# A Helical Minibinder Against Phosphoglycerol Geranylgeranyltransferase

The target is a bacterial enzyme, phosphoglycerol geranylgeranyltransferase. The site combines a helix near its N-terminus with neighboring loops and helices, mostly from its C-terminal portion.

Target sequence: MIKKSVYNKLVKLNLKHKSSAIALIDPDIKNDSKLGKIVNIANNAGFDAIFVGGSIIMDSLFDSRLKFIKSNTDLPVILFPGSSNQVSKEADALLYLSLISGRNPQYLIGEHVKSAPKIYSIGLETIPTGYILIDGGCKTSVEIISNTISLPPNKMDIILSHALAGQFLGQKLIYLEMGSNSNKTIDPELVKYIKSKLSIPLIVGGGIKTVKSAKEISNSGADFIVLSSLLEQSLDMSYLKEVCDSIHEY

Starting binder, 63 residues: MDFDEFLKASSDEIYNYLRRRLGSRNPRRLRKAVRAFLILRENGDYEMLREAFEEFREAFDRR

Predicted complex (target, then binder):
Amino acid sequence: MIKKSVYNKLVKLNLKHKSSAIALIDPDIKNDSKLGKIVNIANNAGFDAIFVGGSIIMDSLFDSRLKFIKSNTDLPVILFPGSSNQVSKEADALLYLSLISGRNPQYLIGEHVKSAPKIYSIGLETIPTGYILIDGGCKTSVEIISNTISLPPNKMDIILSHALAGQFLGQKLIYLEMGSNSNKTIDPELVKYIKSKLSIPLIVGGGIKTVKSAKEISNSGADFIVLSSLLEQSLDMSYLKEVCDSIHEY
Amino acid sequence: MDFDEFLKASSDEIYNYLRRRLGSRNPRRLRKAVRAFLILRENGDYEMLREAFEEFREAFDRR
Repeated sequence: MIKKSVYNKLVKLNLKHKSSAIALIDPDIKNDSKLGKIVNIANNAGFDAIFVGGSIIMDSLFDSRLKFIKSNTDLPVILFPGSSNQVSKEADALLYLSLISGRNPQYLIGEHVKSAPKIYSIGLETIPTGYILIDGGCKTSVEIISNTISLPPNKMDIILSHALAGQFLGQKLIYLEMGSNSNKTIDPELVKYIKSKLSIPLIVGGGIKTVKSAKEISNSGADFIVLSSLLEQSLDMSYLKEVCDSIHEY
Repeated sequence: MDFDEFLKASSDEIYNYLRRRLGSRNPRRLRKAVRAFLILRENGDYEMLREAFEEFREAFDRR
């Protein structure tokens, strides 16, 4: 058995950078014409890993798009699944997301039960991840698909309690998600507060669209910062290099 | 501290070793490094842990 610890590689990045930059790529048909450019930017702008996933894939071409991404990068390619359908041997690892901010058992453990036999069969590394939705002022695809609500950002103790519960239950990562369409970035003070109490790495994503906001989140203690809409919509190598630099440098 | 001592060291011992040896003026960076080392050590990948330990020391060389 060959063991590749993608999780250990991610943790090792914390020794190199202030925060690591993650490129989130939606493998849906809407990105087909620009997928090569998105991957090229991920390779050359300073991103440290690629997450692949979306809430809904409108066709049956998930595997072929994942294979294309994997074939065109040396970065770790990690599944960021919206459902048990987004499991593939072509990826390096899988974020085993539990939507711990919600009370829907389907997204707490149900999708995991459905995907576990395939994961076992193909030997794919899982990274248990506590996924926490923070209200960004807009209803998100995740909220709609999961029939759950997000946590108010000013309820910092409640958010912390969820993050700590995830950590105590054995999650290896906590992921604070503001949503891609948020008009607001996550409050840096919330990130700082949550990170100060965790012993596992913290991922922050959603609504991060500027160098300034990325730098603030990085300075707050986020270990990984996920960029998705900024990457997919701007396709601006120069600006994304500037963002990644601001995330990496002390 | 050598690698064998590092494997047995507490969080505080690792922090103090890194601070004294490397002279870092960024205690947040040192604490983040200690956390990462402890995770890697707990996971038992000693080849990667040794690699990470040596690479971190080299990154802080005073030149």

All structures and outcomes here are computed predictions, and none has been confirmed by experiment. Substitutions are always in the binder. Each mutant is compared with the reference, the best design so far, which is initially the starting binder.

## Helices 3 and 4 of the binder

Q: What do A36V and M48I do together?

A: Predicted binding is reduced. Val36 adds target Val11 and Asn14 to alanine's contact with Leu15, while Ile48 loses methionine's reach to target Lys9. Neither substitution can be blamed individually.

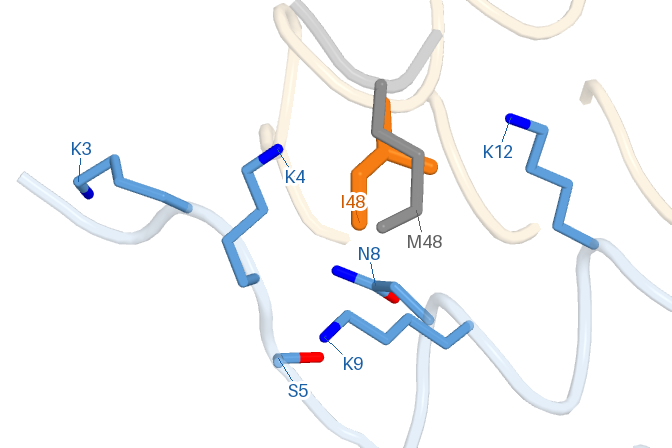
M48I near target Asn8, Lys9 and Lys12, with the old side chain gray, the new one orange and target residues blue. In every panel, a dashed line is a polar contact in that particular model; only those that persist from model to model count as bonds in the text.

Q: What follows from K32H, R35Y and A52Y?

A: The predicted loss is large, and the binder cannot be placed reliably. In the reference, Lys32 forms a salt bridge with target Asp223, Arg35 rests against target Ser199, and Ala52 meets target Lys12. Lost charge or aromatic crowding could be responsible.

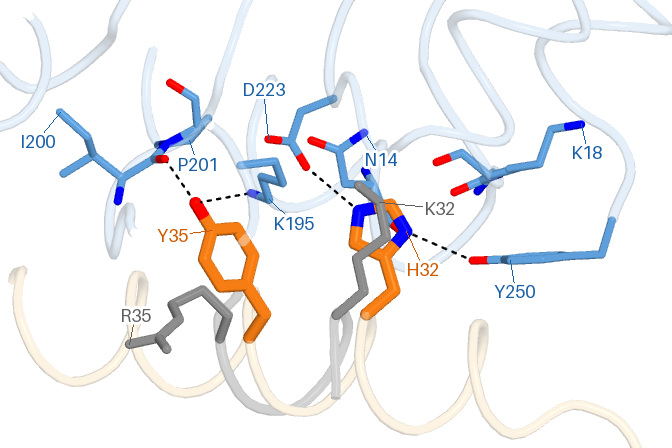
K32H and R35Y near target Asn14, Lys18, Lys195 and Asp223.

Q: How does R35Q with A36V fare?

A: Predicted binding is unchanged. Gln35 adds hydrogen bonds to target Lys195 and the Ser199 backbone, and Val36 again broadens its packing, but binder Leu40 loses target Val11. Extra contacts need not yield a net benefit.

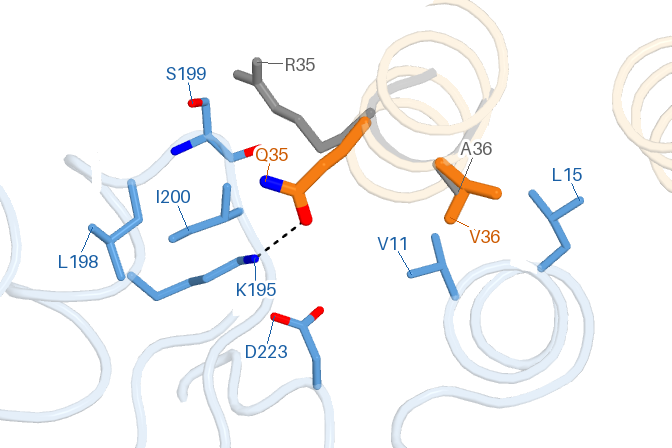
R35Q and A36V near target Val11, Leu15, Lys195 and Ser199.

## The ends and middle of helix 3

Q: What is the effect of R28Q with L40I?

A: Predicted binding holds steady. Arg28 hydrogen-bonds to the target backbone at Ser218 and Asn219, whereas Gln28 only grazes that region, suggesting those bonds are dispensable. Ile40 keeps target Val11 and trades Asn8 for Lys12.

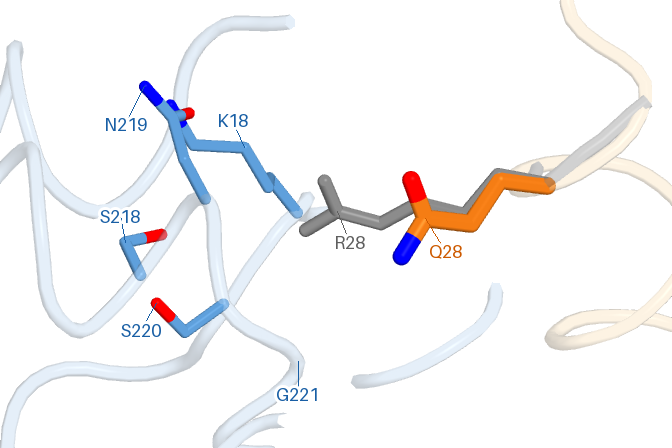
R28Q beside target Ser218, Asn219 and Gly221.

Q: What if S11E accompanies R28Q and L40I?

A: Again, predicted binding is unchanged. Binder position 11 makes no lasting target contact in either form. Gln28 now retains the hydrogen bond to the target's Asn219 backbone, and Ile40 repeats its trade.

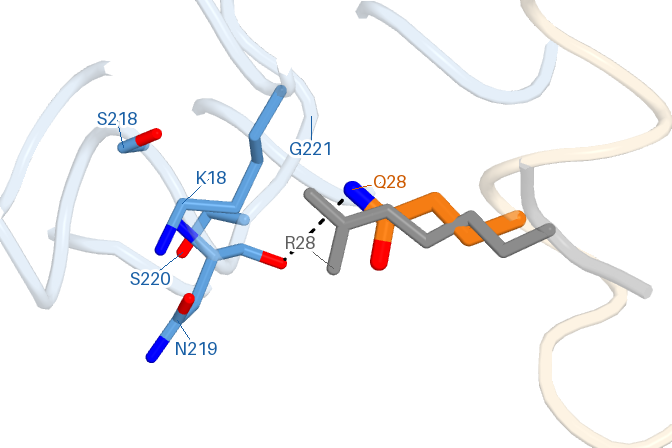
R28Q near target Lys18, Ser218 and Asn219.

Q: How do F37D, I39L and E55I affect the design?

A: Predicted binding is sharply reduced, with no dependable bound arrangement. The mutant puts a charge where Phe37 covers target Leu15, reshapes the side chain facing target Tyr7, Val11 and Pro201, and removes Glu55's salt bridge to target Lys12. Any of these could contribute.

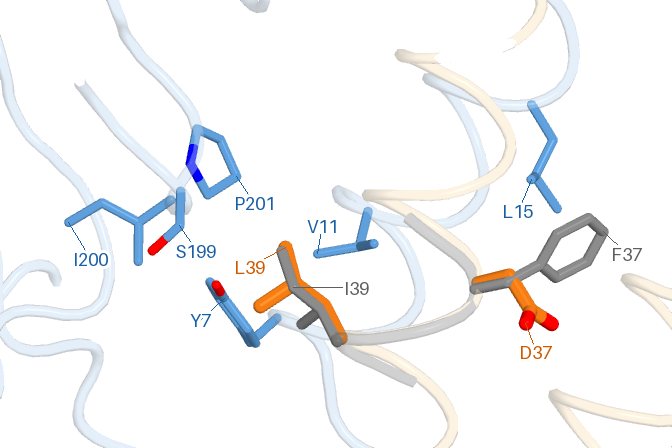
I39L and F37D near target Tyr7, Val11, Leu15 and Pro201.

Q: What comes of pairing L22I with R28Q?

A: There is no appreciable predicted change. Binder position 22 stays off the interface. Gln28 only brushes target residues 218 to 221, while binder Lys32 gains a hydrogen bond to the target's Gly221 backbone.

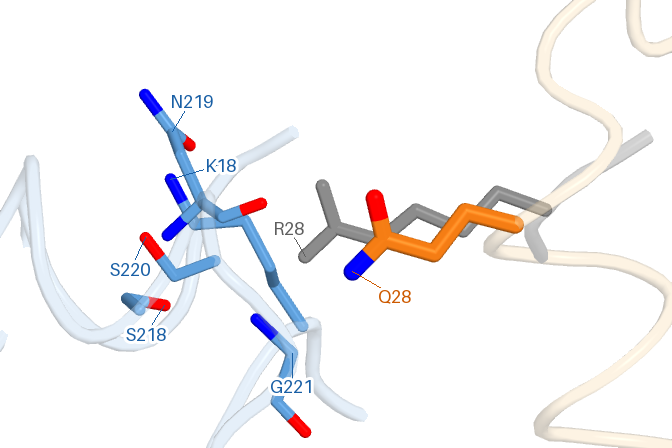
R28Q alongside target Ser218, Asn219, Ser220 and Gly221.

## Salt bridges and the hydrophobic patch

Q: What happens with K32Y, N43S and E51Y?

A: The result is a predicted loss. Tyr32 lies against target Lys195, giving up the Asp223 salt bridge, and Tyr51 cannot replace glutamate's pairing with target Lys12. Ser43 preserves the hydrogen bond to target Asn8, so the missing charges are likelier causes.

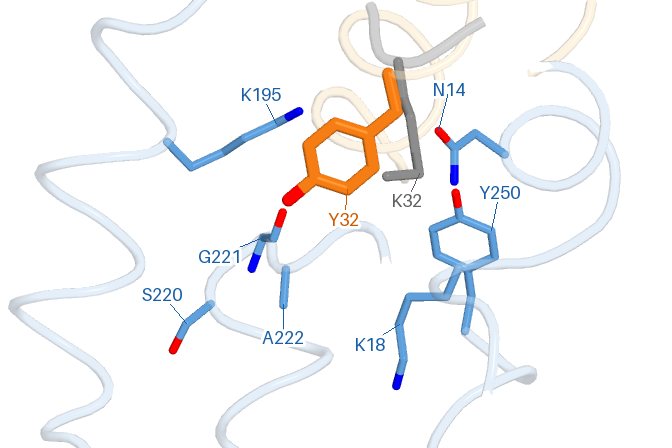
K32Y among target Asn14, Lys18 and Lys195.

Q: How does the mutant with R29K, R35F and E55M compare?

A: Its predicted binding is reduced. Lys29 still meets target Tyr250, and Phe35 spreads across target Lys195, Ser199, Ile200 and Pro201. Met55, however, forfeits the salt bridge to target Lys12, which may outweigh the added packing.

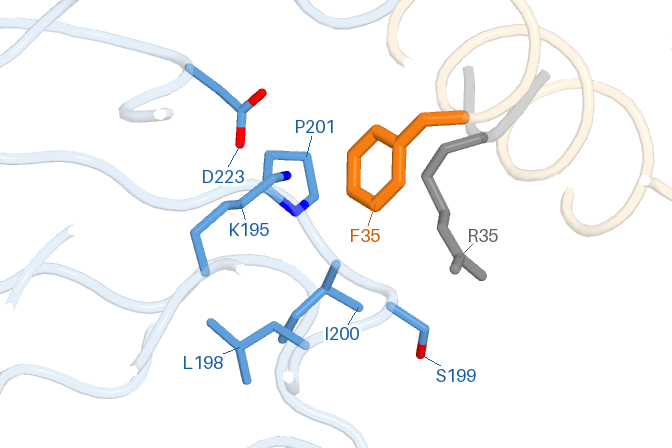
R35F near target Lys195, Ser199, Ile200 and Pro201.

Q: What do I39L and E51Y produce?

A: They produce a predicted loss. Leu39 keeps target Val11 and Pro201 but misses Tyr7, suggesting that side-chain branching matters here. Tyr51 leans on target Lys12 without balancing its charge.

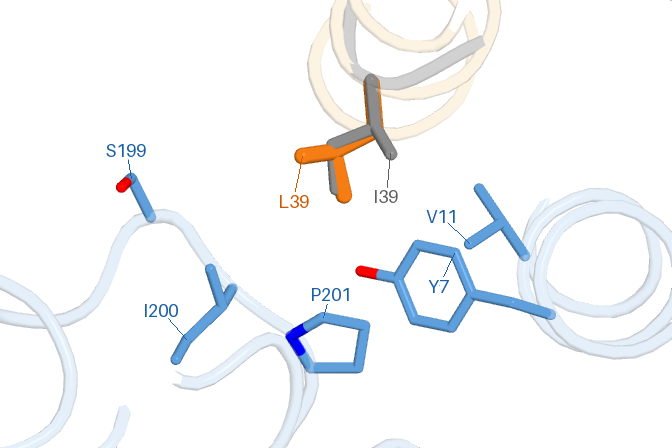
I39L near target Tyr7, Val11 and Pro201.

Q: Where do N43K and E51F leave the design?

A: Predicted binding is greatly reduced, and no trustworthy pose emerges. Asn43's hydrogen bond to target Asn8 and Glu51's salt bridge to target Lys12 both lose their original side chains. Each substitution makes the binder more positive, plausibly a poor match for this lysine-rich target helix.

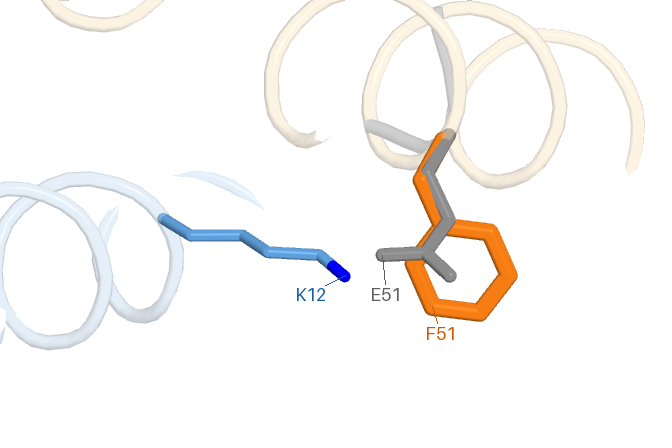
E51F overlaid on the reference pose beside target Lys12.

Q: What results from R35H with I39N?

A: Predicted binding is reduced. His35 maintains contact with target Ser199. Asn39 hydrogen-bonds to target Tyr7 but loses Pro201, and a polar amide probably suits this hydrophobic patch less than isoleucine does.

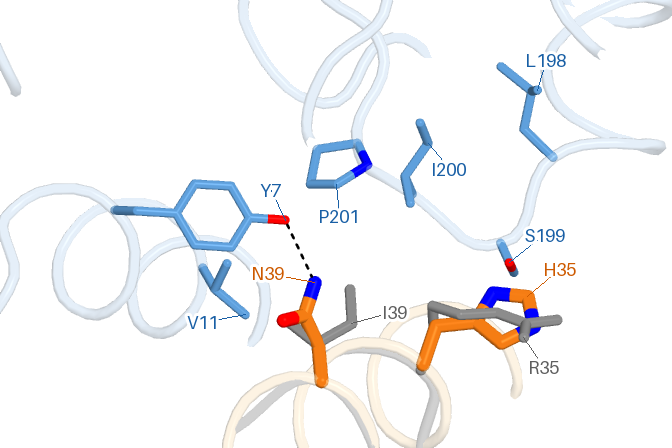
I39N and R35H near target Tyr7, Val11, Ser199 and Pro201.

## The center of helix 3 and its supporting helices

Q: What is the combined effect of N26L, R35Q and E55Q?

A: Predicted binding stays level. Leu26 has no stable target contact, and Gln55 exchanges the target Lys12 salt bridge for packing against Leu15. Binder Lys32 also loses its bridge to target Asp223. New hydrogen bonds, including those from Gln35 to target Lys195 and Ser199, may compensate.

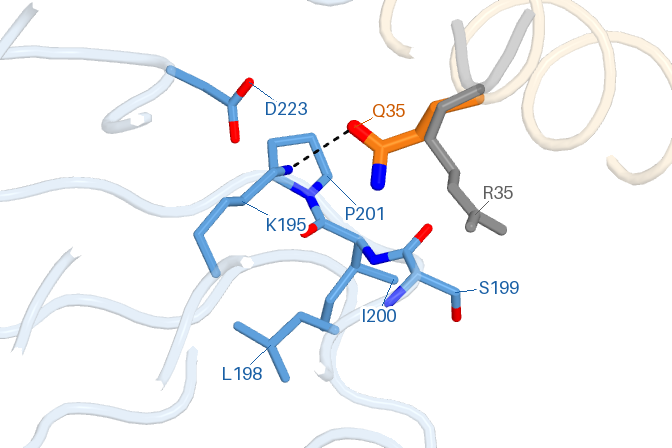
R35Q near target Lys195, Ser199 and Ile200.

Q: How do F6L, R35Q and A36V perform together?

A: Predicted binding is improved, and this mutant becomes the reference. Gln35 hydrogen-bonds to target Lys195 and the Ser199 backbone, while Val36 reaches target Val11 as well as Leu15. That pair is neutral without F6L, so F6L appears to tip the balance. Binder position 6 has no persistent target contact, so its effect may be indirect, perhaps through helix packing.

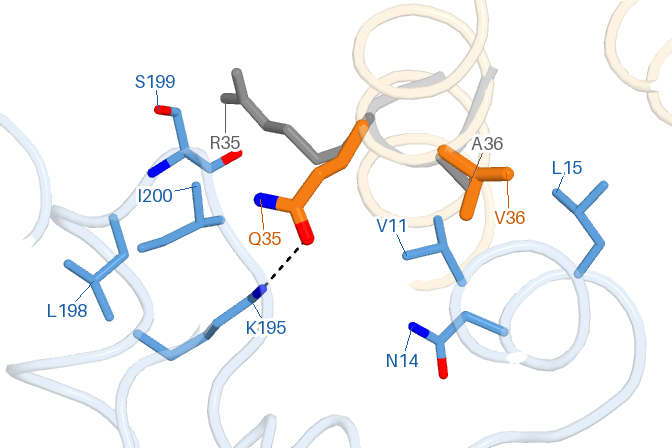
R35Q and A36V among target Val11, Leu15, Lys195 and Ser199.

Q: What does adding L18V and A33T do?

A: It brings a predicted gain, and both substitutions join the reference. Thr33 settles against target Leu15, which alanine hardly reaches, while binder Val18 stays away from the interface. Binder Arg29 and Lys32 gain hydrogen bonds to the target backbone at Leu15 and Gly221, although those to Lys18 and Ser199 disappear. A snugger fit is plausible, but the credit cannot be divided.

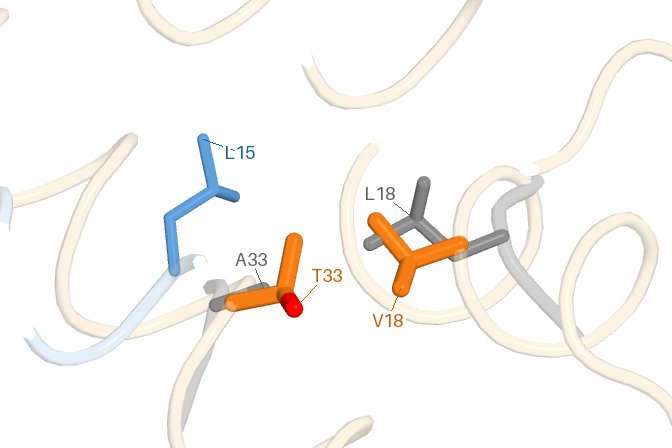
A33T and L18V shown with target Leu15.

## The flanks of the interface

Q: What is the outcome of L40I with Y46T?

A: Predicted binding is reduced. Ile40 keeps target Asn8 and adds Lys12, while binder position 46 engages the target in neither form. Binder Arg28 and Lys32 lose target Tyr250, but the local contacts offer no clear explanation.

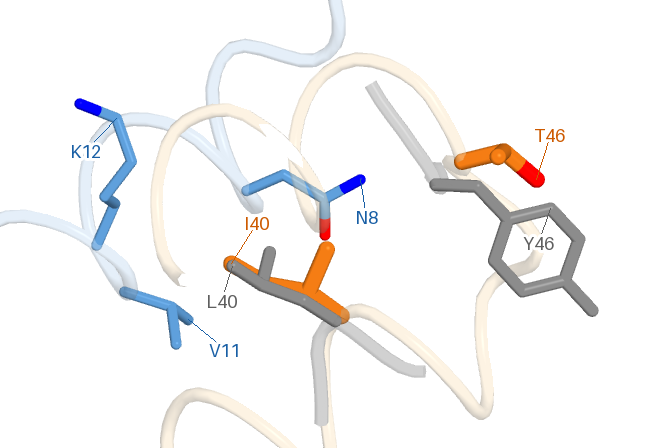
L40I and Y46T shown with target Asn8, Val11 and Lys12.

Q: How does R28Q behave alongside E42R?

A: Predicted binding is unchanged. Gln28 loses target Tyr250 but hydrogen-bonds to the Ser218 and Asn219 backbone, so an amide can apparently stand in for arginine. Arg42 merely skims target Ser199 and Ile200.

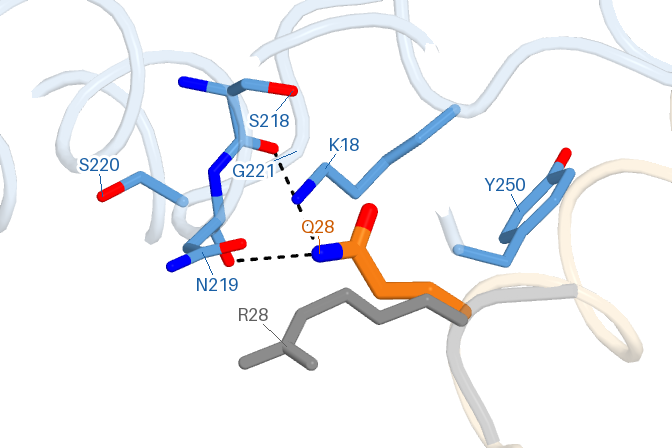
R28Q near target Lys18, Ser218, Asn219 and Tyr250.

Q: And what of R28Q, E42R and M48I together?

A: There is neither a predicted gain nor a loss. Gln28 holds the target's Asn219 backbone, and Arg42 finds no steady partner. Ile48 again loses target Lys9, at no evident cost relative to the preceding mutant.

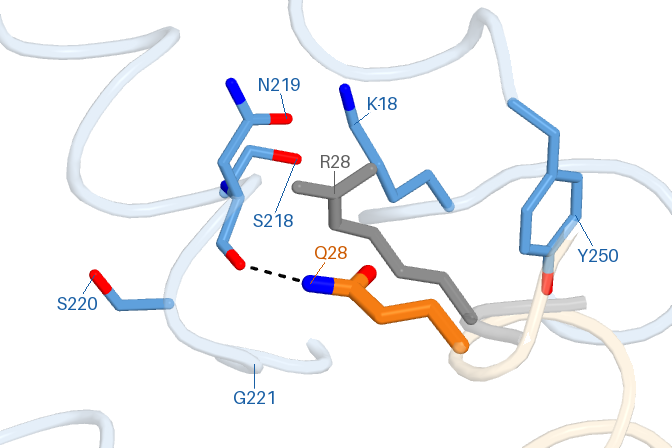
R28Q beside target Lys18, Asn219 and Tyr250.

## The whole interface

The best design carries F6L, L18V, A33T, R35Q and A36V. Its predicted binding is greatly improved over the start, and its interface is modelled with confidence.

Final binder: MDFDELLKASSDEIYNYVRRRLGSRNPRRLRKTVQVFLILRENGDYEMLREAFEEFREAFDRR

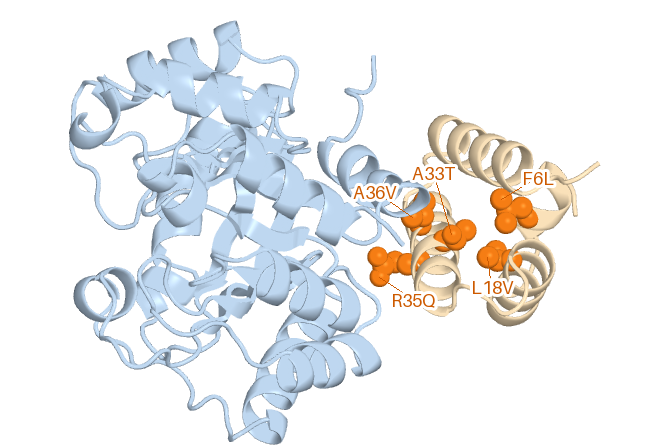
The final complex, with the target pale blue, the binder pale orange and side chains that differ from the start as orange spheres.

The predictions favor compact side chains along binder helix 3: Thr33 against target Leu15, Val36 against target Val11, and Ile39 in the target's Tyr7, Val11 and Pro201 patch. Around them, they favor complementary polar groups. Binder Lys32 pairs with target Asp223, Gln35 hydrogen-bonds to target Lys195 and Asp223, Asn43 hydrogen-bonds to target Asn8, and Glu51 and Glu55 pair with target Lys12. Binder position 28 accepts arginine or glutamine, and smaller hydrophobic residues at binder positions 6 and 18 accompany the predicted gains.

The changes to avoid, all judged from combined substitutions, are aromatic rings at binder positions 32, 51 and 52, a charge at 37 or a lysine at 43, leucine or asparagine at 39, and hydrophobic replacements for Glu55.